# Fitting a nanobody to a mixed surface on a fungal kinase-domain protein

This site poses a problem of mixed chemistry. Small hydrophobic patches lie among acidic and basic side chains, spread over helices and a neighbouring loop, so a binder must cover the greasy parts without stranding the charges beside them. The target is a fungal-type protein kinase domain-containing protein from leotiomyceta, possibly just one domain of it, and the binder is a 119-residue nanobody. All structures here are computed, and every effect is judged from the modelled interface rather than measured.

Target sequence: MEFMAIEVLLNVDHTYRHDLESFFYVLLWQCSRRGWVSYTGNYEEIANAKRGNVDANGFERILAKEFPPEFNCVKSLCNKLRSILFPIRDDAIFTGTPKDPEIVYGPIIKAFDMAIDGISAD

Starting nanobody: EVQLVESGGGVVQPGGSLRLSCAASGSISRINAMAWYRQAPGKQRELVALITRRGTPISADSVKGRFTISRVNAKDTVYLQMNSLRPEDTALYYCYMFQLSGGRLLDYWGQGTLVTVSS

Computed backbone of the complex, before any changes:
């Protein structure tokens, strides 16, 4: 449940985007302090907590409070991934699956390539 | 435009009871969860209780055993029964509803109803 996509928790059929969202949660778990990502309760309670954490303001608090200083170099990557996976449509976070996978995969691959290049140059 | 309207707040002595209610002013098809939050002066807003679409109630540890969330007959109406009230329960109480619609995460907040617990 810690890594389940919000829509999967809300009983939407599984898609490729839900897998990408799950990988995003795994990445956050690996970069963050232990214990903050411990979800308990039913699926709707967990989905609501995750919605709060992927909101731009909520996510900024996570990056500031839960990422140790040695992971500062990946904060920009994580925030970019959040914006790709959770874009705003009609003033709400969109968690749906685009018909064209390139809309999601392309920008994600590019974000990782840029982050890798930045680490190598340093 | 959907608005949430709370009622039932007021002034009550310690040990007393209040029942908060909240209704949507418009049509919200299929709410995934309904909740009550509270915010005391100088503190962060916190979850008090949540009820799922299926009717499963959940309460925060600080109010467990004293506060009960419920909903009535599959309507977009939610209640918070508050018993054994304490001065630290003094806060502005907000109704909250959460849904997934058309791939969008929609949340709705009420304006709040004030609960004051004082002797």
């Amino acid at each position: 449940m810690e890594f389940m996509a919000i829509e999967v928790l809300l009983n939407v059929d599984h898609t490729y985007r839900h897998d990408l969202e799950s990988f995003f949660y795994v990445l956050l778990w690996q970069c963050s302090r232990r214990g903050w990502v411990s979800y308990t309760g039913n699926y709707e309670e967990i989905a609501n907590a995750k919605r709060g954490n992927v909101d731009a303001n909520g996510f900024e608090r996570i990056l500031a409070k839960e990422f140790p200083p040695e992971f500062n170099c990946v904060k920009s990557l994580c925030n970019k991934l959040r914006s790709i996976l959770f874009p705003i449509r009609d003033d709400a976070i969109f968690t749906g699956t685009p018909k064209d996978p390139e809309i999601v995969y392309g920008p994600i691959i590019k974000a990782f390539d840029m982050a890798i290049d930045g680490i190598s140059a340093d | 435009e959907v608005q949430l309207v709370e009622s039932g707040g007021g002034v009550v002595q310690p040990g007393g009871s209040l029942r908060l209610s909240c209704a949507a002013s418009g049509s919200i098809s299929r709410i995934n969860a309904m909740a009550w939050y509270r915010q005391a002066p100088g503190k962060q807003r916190e979850l008090v209780a949540l009820i799922t679409r299926r009717g499963t109630p959940i309460s925060a540890d600080s109010v467990k055993g004293r506060f009960t969330i419920s909903r009535v007959n599959a309507k977009d109406t939610v209640y918070l029964q508050m018993n054994s009230l304490r001065p630290e329960d003094t806060a502005l109480y907000y109704c909250y509803m959460f849904q997934l619609s058309g791939g969008r995460l929609l949340d709705y907040w009420g304006q709040g109803t004030l609960v004051t617990v004082s002797s």

Numbering runs sequentially along each chain rather than by an antibody scheme. Every mutation is in the nanobody, and each mutant is built on and compared with the reference, the best design so far.

## 1. p.Phe98Tyr and p.Arg104Gln

Both positions are in CDR3. Phe98 rests against target Leu10, Ala47, Asn48 and Arg51, while Arg104 forms a salt bridge with target Asp90 and touches Ala92.

Predicted binding is reduced, and the mutant has no reliable placement on the target. An added hydroxyl may crowd the ring's site, and glutamine cannot supply arginine's charge, but the two effects cannot be separated.

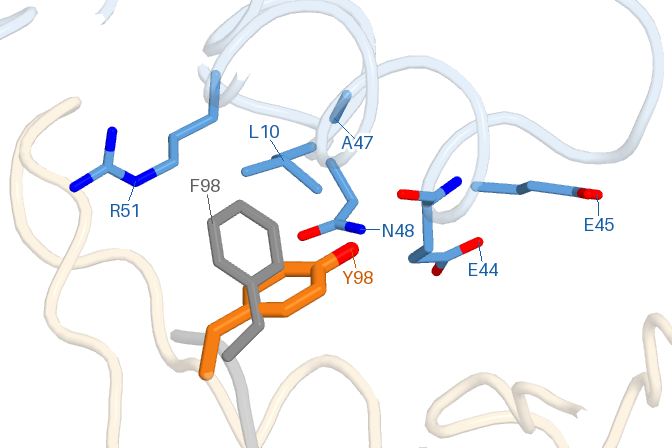
The p.Phe98Tyr variant is overlaid on the earlier pose near target Leu10, Ala47, Asn48 and Arg51, with the old side chain gray, the new one orange and target residues blue. Here and below, any dashes link polar atoms that lie close in one sampled model; the discussion ignores those that don't recur across predictions.

## 2. p.Arg53Tyr and p.Ser101Arg

Neither Arg53 in CDR2 nor Ser101 in CDR3 has a persistent contact with the target.

The pair reduces predicted binding and leaves the docking uncertain. The contacts do not explain this, though moving a positive charge between loops could alter their shapes.

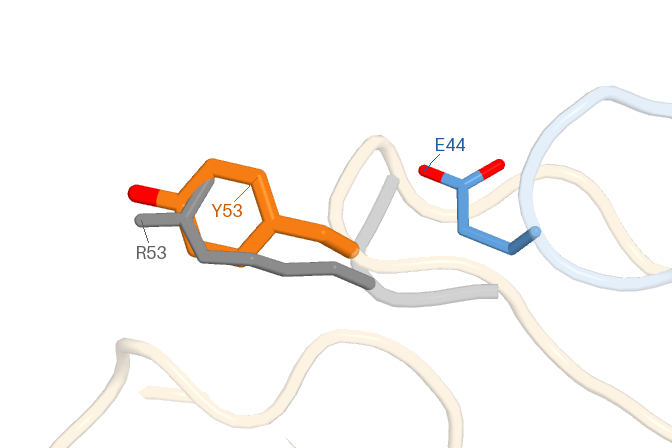
The p.Arg53Tyr mutation is shown with target Glu44.

## 3. p.Arg104Gly

This single mutation removes the side chain that reaches target Asp90 and Ala92.

Predicted binding falls, and no dependable pose emerges. Arg104 probably helps seat CDR3 against the target loop, although its charge, its bulk and the extra flexibility of glycine could each matter.

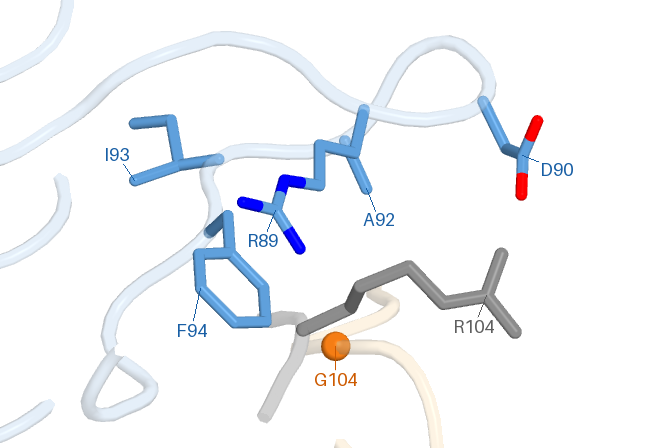
The p.Arg104Gly variant is overlaid on the earlier pose beside target Asp90, Ala92 and Ile93.

## 4. p.Tyr96Arg

Tyr96, at the base of CDR3, lies against target Asn48 and hydrogen-bonds to it.

With arginine here, predicted binding is reduced and the complex is poorly defined. Arginine can donate hydrogen bonds, but it may miss the ring's flat packing surface, and it would bring positive charge near target Arg51.

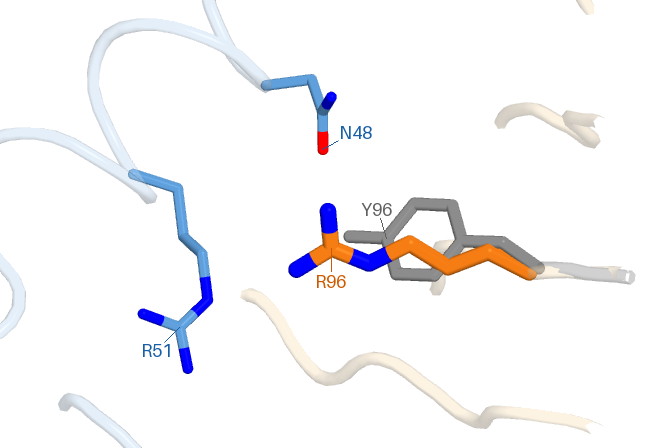
The p.Tyr96Arg variant is overlaid on the earlier pose near target Asn48 and Arg51.

## 5. p.Phe98Leu and p.Arg104Gln

Leucine replaces the ring that spans target Leu10, Ala47, Asn48 and Arg51, and glutamine replaces the partner of target Asp90.

The result is reduced predicted binding, with no trustworthy pose. Given mutant 3, losing Arg104 could be enough to account for this, so we learn little about leucine itself.

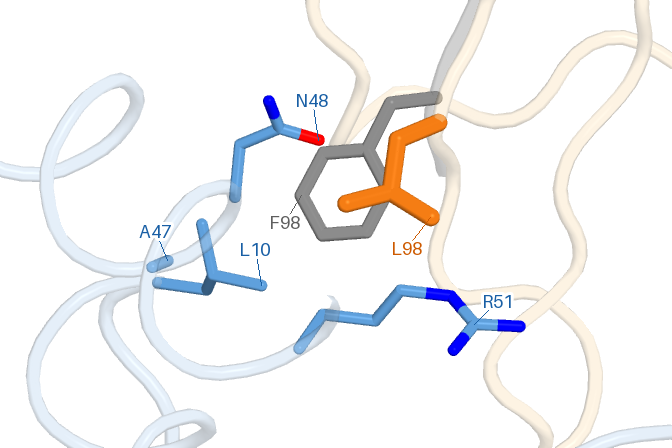
The p.Phe98Leu variant is overlaid on the earlier pose among target Leu10, Ala47, Asn48 and Arg51.

## 6. p.Thr56Leu and p.Leu105Met

Thr56 in CDR2 only grazes target Asn42. Leu105 in CDR3 nestles among target Ile6, Arg51, Ile93 and Thr95, and its backbone hydrogen-bonds to that of Ile93.

Predicted binding is essentially unchanged, and the reference stays. Leu56 finds no lasting partner. Met105 keeps the backbone bond and target Ile6 and Arg51, trading side-chain contact with Ile93 and Thr95 for Leu10. Elsewhere, nanobody Leu47 and Leu50 meet target Glu45, Ile58 shifts from Glu45 to Asn42, and Phe98 loses Ala47 and Arg51. The pocket seems to accept another flexible hydrophobe, with gains and losses roughly cancelling.

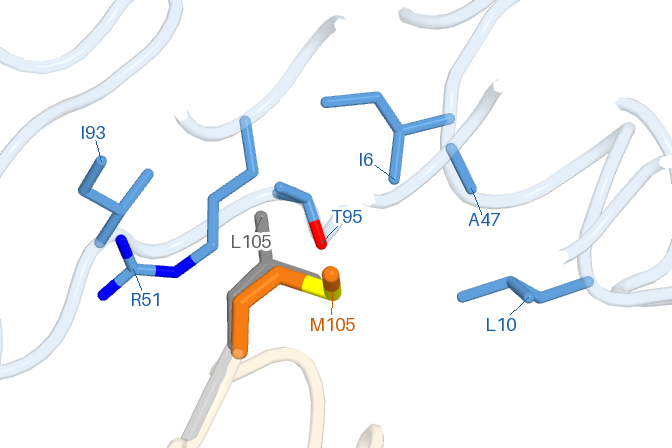
The p.Leu105Met mutation is shown among target Ile6, Leu10, Arg51, Ile93 and Thr95.

## 7. p.Asn32Arg and p.Phe98Asn

Asn32 in CDR1 touches target Leu10, as does Phe98, which also reaches Ala47, Asn48 and Arg51.

Predicted binding drops, and the model cannot place the mutant with confidence. A long charged side chain and a small polar one are plausibly poor cover for target Leu10, though either could be responsible.

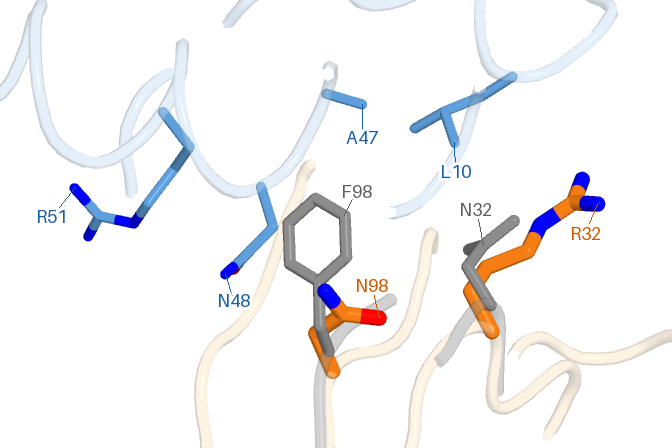
The p.Phe98Asn and p.Asn32Arg variant is overlaid on the earlier pose near target Leu10, Ala47, Asn48 and Arg51.

## 8. p.Asn32Ser

Here Asn32, the neighbour of target Leu10, is shortened with nothing else changed.

Even this modest change reduces predicted binding and leaves no settled pose. Serine may fall short of Leu10, or the asparagine amide may help shape CDR1.

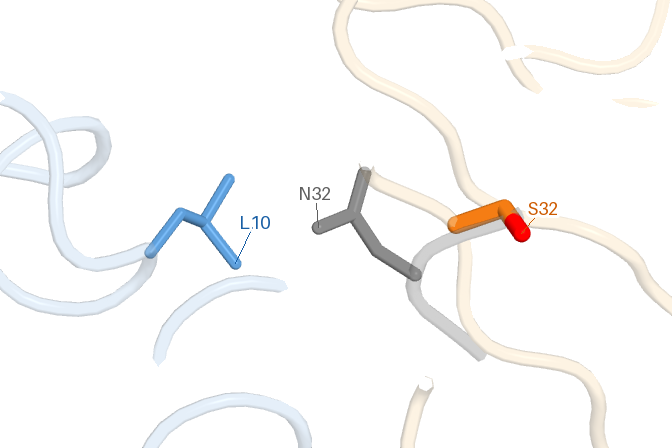
The p.Asn32Ser mutation is shown beside target Leu10.

## 9. p.Arg104Pro and p.Asp107Glu

These CDR3 residues both make salt bridges, Arg104 with target Asp90 and Asp107 with target Arg51.

Predicted binding is reduced, and the orientation becomes uncertain. Proline removes a charge and constrains the backbone between Gly103 and Leu105, which both hydrogen-bond to the target's main chain. That may be enough to mask any effect of the longer Glu107.

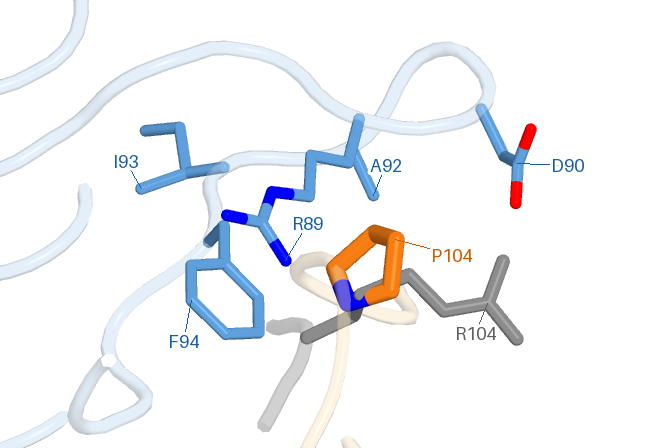
The p.Arg104Pro variant is overlaid on the earlier pose beside target Asp90, Ala92 and Ile93.

## 10. p.Thr56Leu and p.Arg104Ser

Thr56 has only its glancing contact with target Asn42, whereas Arg104 engages Asp90 and Ala92.

The combination lowers predicted binding and gives no convincing complex. Because Leu56 is tolerated in mutant 6, the short, neutral Ser104 is the likelier cause.

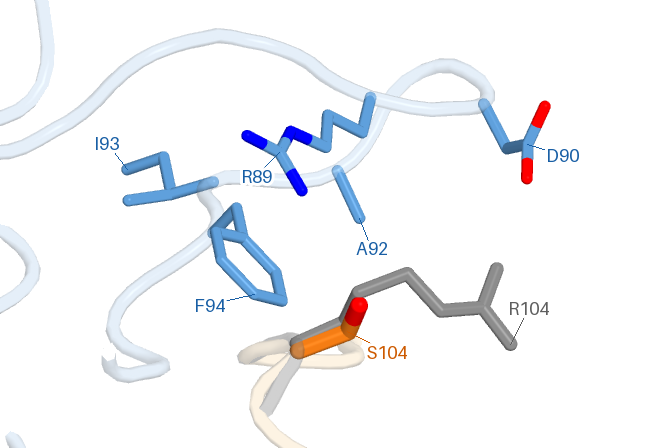
The p.Arg104Ser mutation is shown near target Asp90, Ala92 and Ile93.

## 11. p.Tyr96Leu and p.Gly103Arg

Tyr96 hydrogen-bonds to target Asn48. Gly103 in CDR3 bonds through its backbone to target Thr95 and Gly96.

This mutant has reduced predicted binding and no well-defined pose. Leucine lacks the tyrosine hydroxyl, and arginine may not fit where the two backbones approach so closely. Either explanation is possible.

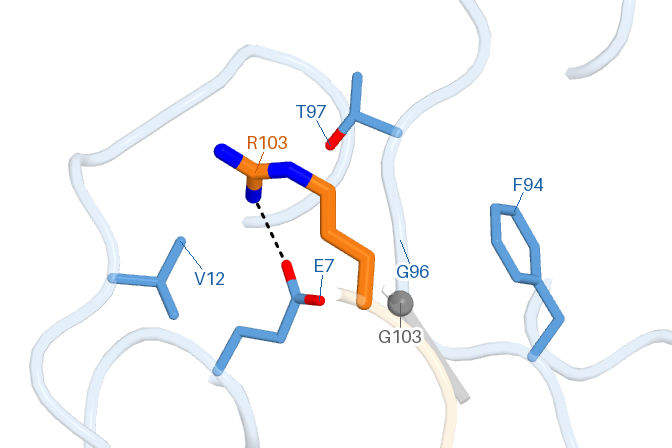
The p.Gly103Arg mutation is shown with target Glu7, Val12, Phe94 and Gly96.

## 12. p.Gln99Glu

Gln99 in CDR3 makes no sustained contact with the target, and glutamate adds a negative charge with almost the same shape.

Predicted binding is improved, so Glu99 is carried into the new reference. It finds no target partner either, and the salt bridge from Arg104 to target Asp90 disappears. The contacts do not explain the gain, which may involve loop conformation or longer-range electrostatics. The result also suggests that Arg104 offers more than that salt bridge.

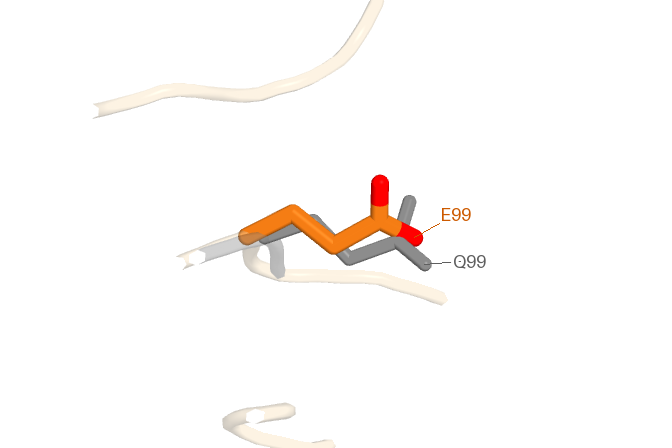
The p.Gln99Glu mutation is shown, with no target residue close enough to draw.

## 13. p.Ala33Leu and p.Phe98Leu

Ala33 in CDR1 has no regular target contact, while Phe98 covers target Leu10, Ala47, Asn48 and Arg51.

Together the mutations improve predicted binding, and both join Glu99 in the reference. Leu33 reaches target Glu44 and Asn48, whereas Leu98 merely brushes Arg51. The Arg104 salt bridge returns, but Tyr96 loses its hydrogen bond to target Asn48 and Leu105 its packing against Ile93. New packing by Leu33 may outweigh the loss of the ring, though neither mutation is tested alone.

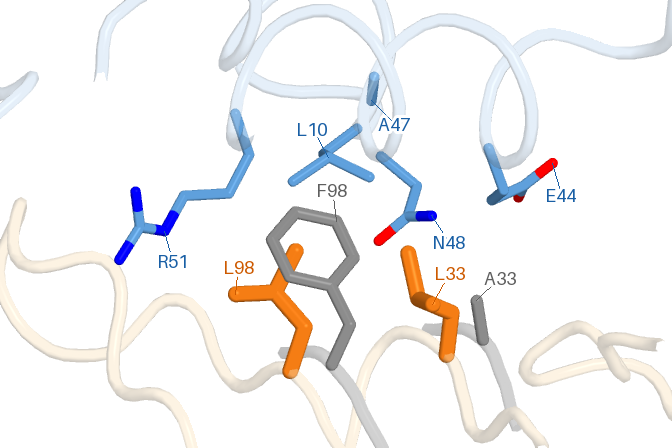
The p.Ala33Leu and p.Phe98Leu mutations are shown with target Leu10, Glu44, Ala47, Asn48 and Arg51.

## 14. p.Thr52His and p.Leu105Asp

Thr52 in CDR2 leans on target Glu44. Leu105 now contacts target Ile6, Arg51 and Thr95 and retains its backbone bond to Ile93.

Predicted binding is sharply reduced, with no credible pose. Burying a carboxylate in a largely hydrophobic pocket is probably costly even with target Arg51 nearby, which fits the tolerance of methionine there. The bulkier His52 may also contribute.

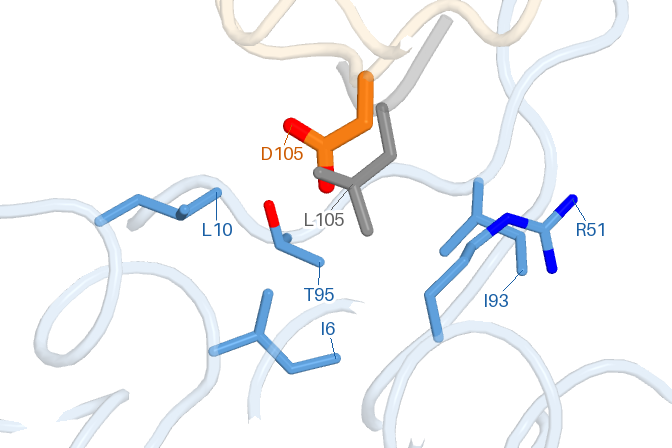
The p.Leu105Asp variant is overlaid on the earlier pose among target Ile6, Arg51, Ile93 and Thr95.

## 15. p.Leu98Phe and p.Gly102Asn

Both CDR3 residues make only marginal contact, Leu98 with target Arg51 and Gly102 with target Phe94.

Predicted binding is greatly improved, and both mutations are kept. Phe98 again spans target Leu10, Ala47, Asn48 and Arg51, while Asn102 still only skims Phe94. Thr52 gains a hydrogen bond to target Asn42, the Arg53 backbone gains one to Glu44, and Leu33 moves from Glu44 to Glu45. Framework Tyr37 loses its hydrogen bond to target Asn48, and Ile58 leaves Glu45. Having the ring and Leu33 together plausibly fills the interface better, but an effect of Asn102 on the loop cannot be excluded.

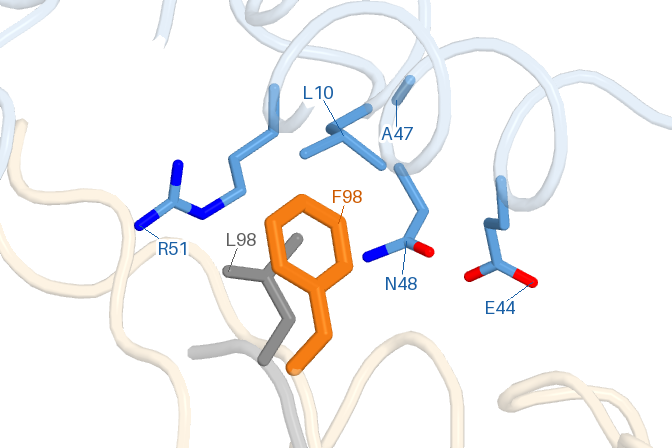
The p.Leu98Phe mutation is shown with target Leu10, Glu44, Ala47, Asn48 and Arg51.

## What the target asks of a binder

Mutant 15 is the best design overall. It differs from the start by p.Ala33Leu, p.Gln99Glu and p.Gly102Asn, with far better predicted binding and a confidently modelled interface.

Final nanobody: EVQLVESGGGVVQPGGSLRLSCAASGSISRINLMAWYRQAPGKQRELVALITRRGTPISADSVKGRFTISRVNAKDTVYLQMNSLRPEDTALYYCYMFELSNGRLLDYWGQGTLVTVSS

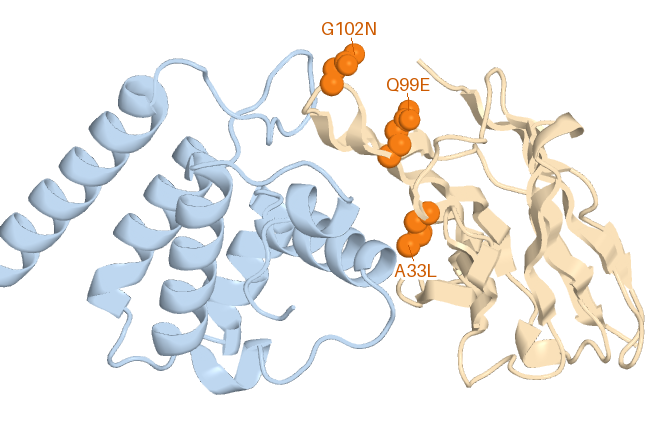
The final complex shows the target in pale blue and the nanobody in pale orange, with side chains that differ from the start as orange spheres.

The predictions favor an interface carried mainly by CDR3. Against the helices, Phe98 covers target Leu10 and Ala47, Leu100 meets Glu7 and Leu10, and Tyr96 hydrogen-bonds to Asn48, as it does again in the final model. Along the target loop, Gly103 and Leu105 pair backbone with backbone, and position 105 suits leucine or methionine beside target Ile6. Arg104 and Asp107 complement target Asp90 and Arg51.

Around this core, the models favor Asn32 beside target Leu10, Leu33 against Glu45 and Asn48, and Thr52 near Asn42 and Glu44. Glu99 helps for reasons the contacts do not reveal, and the value of Asn102 is unresolved.

The clearest changes to avoid are p.Arg104Gly, p.Tyr96Arg and p.Asn32Ser, each of which reduces predicted binding alone, and no mutant lacking Arg104 fares well. On evidence from paired mutations only, the predictions also argue against more polar side chains at 98, bulk at 103 and charge at 105.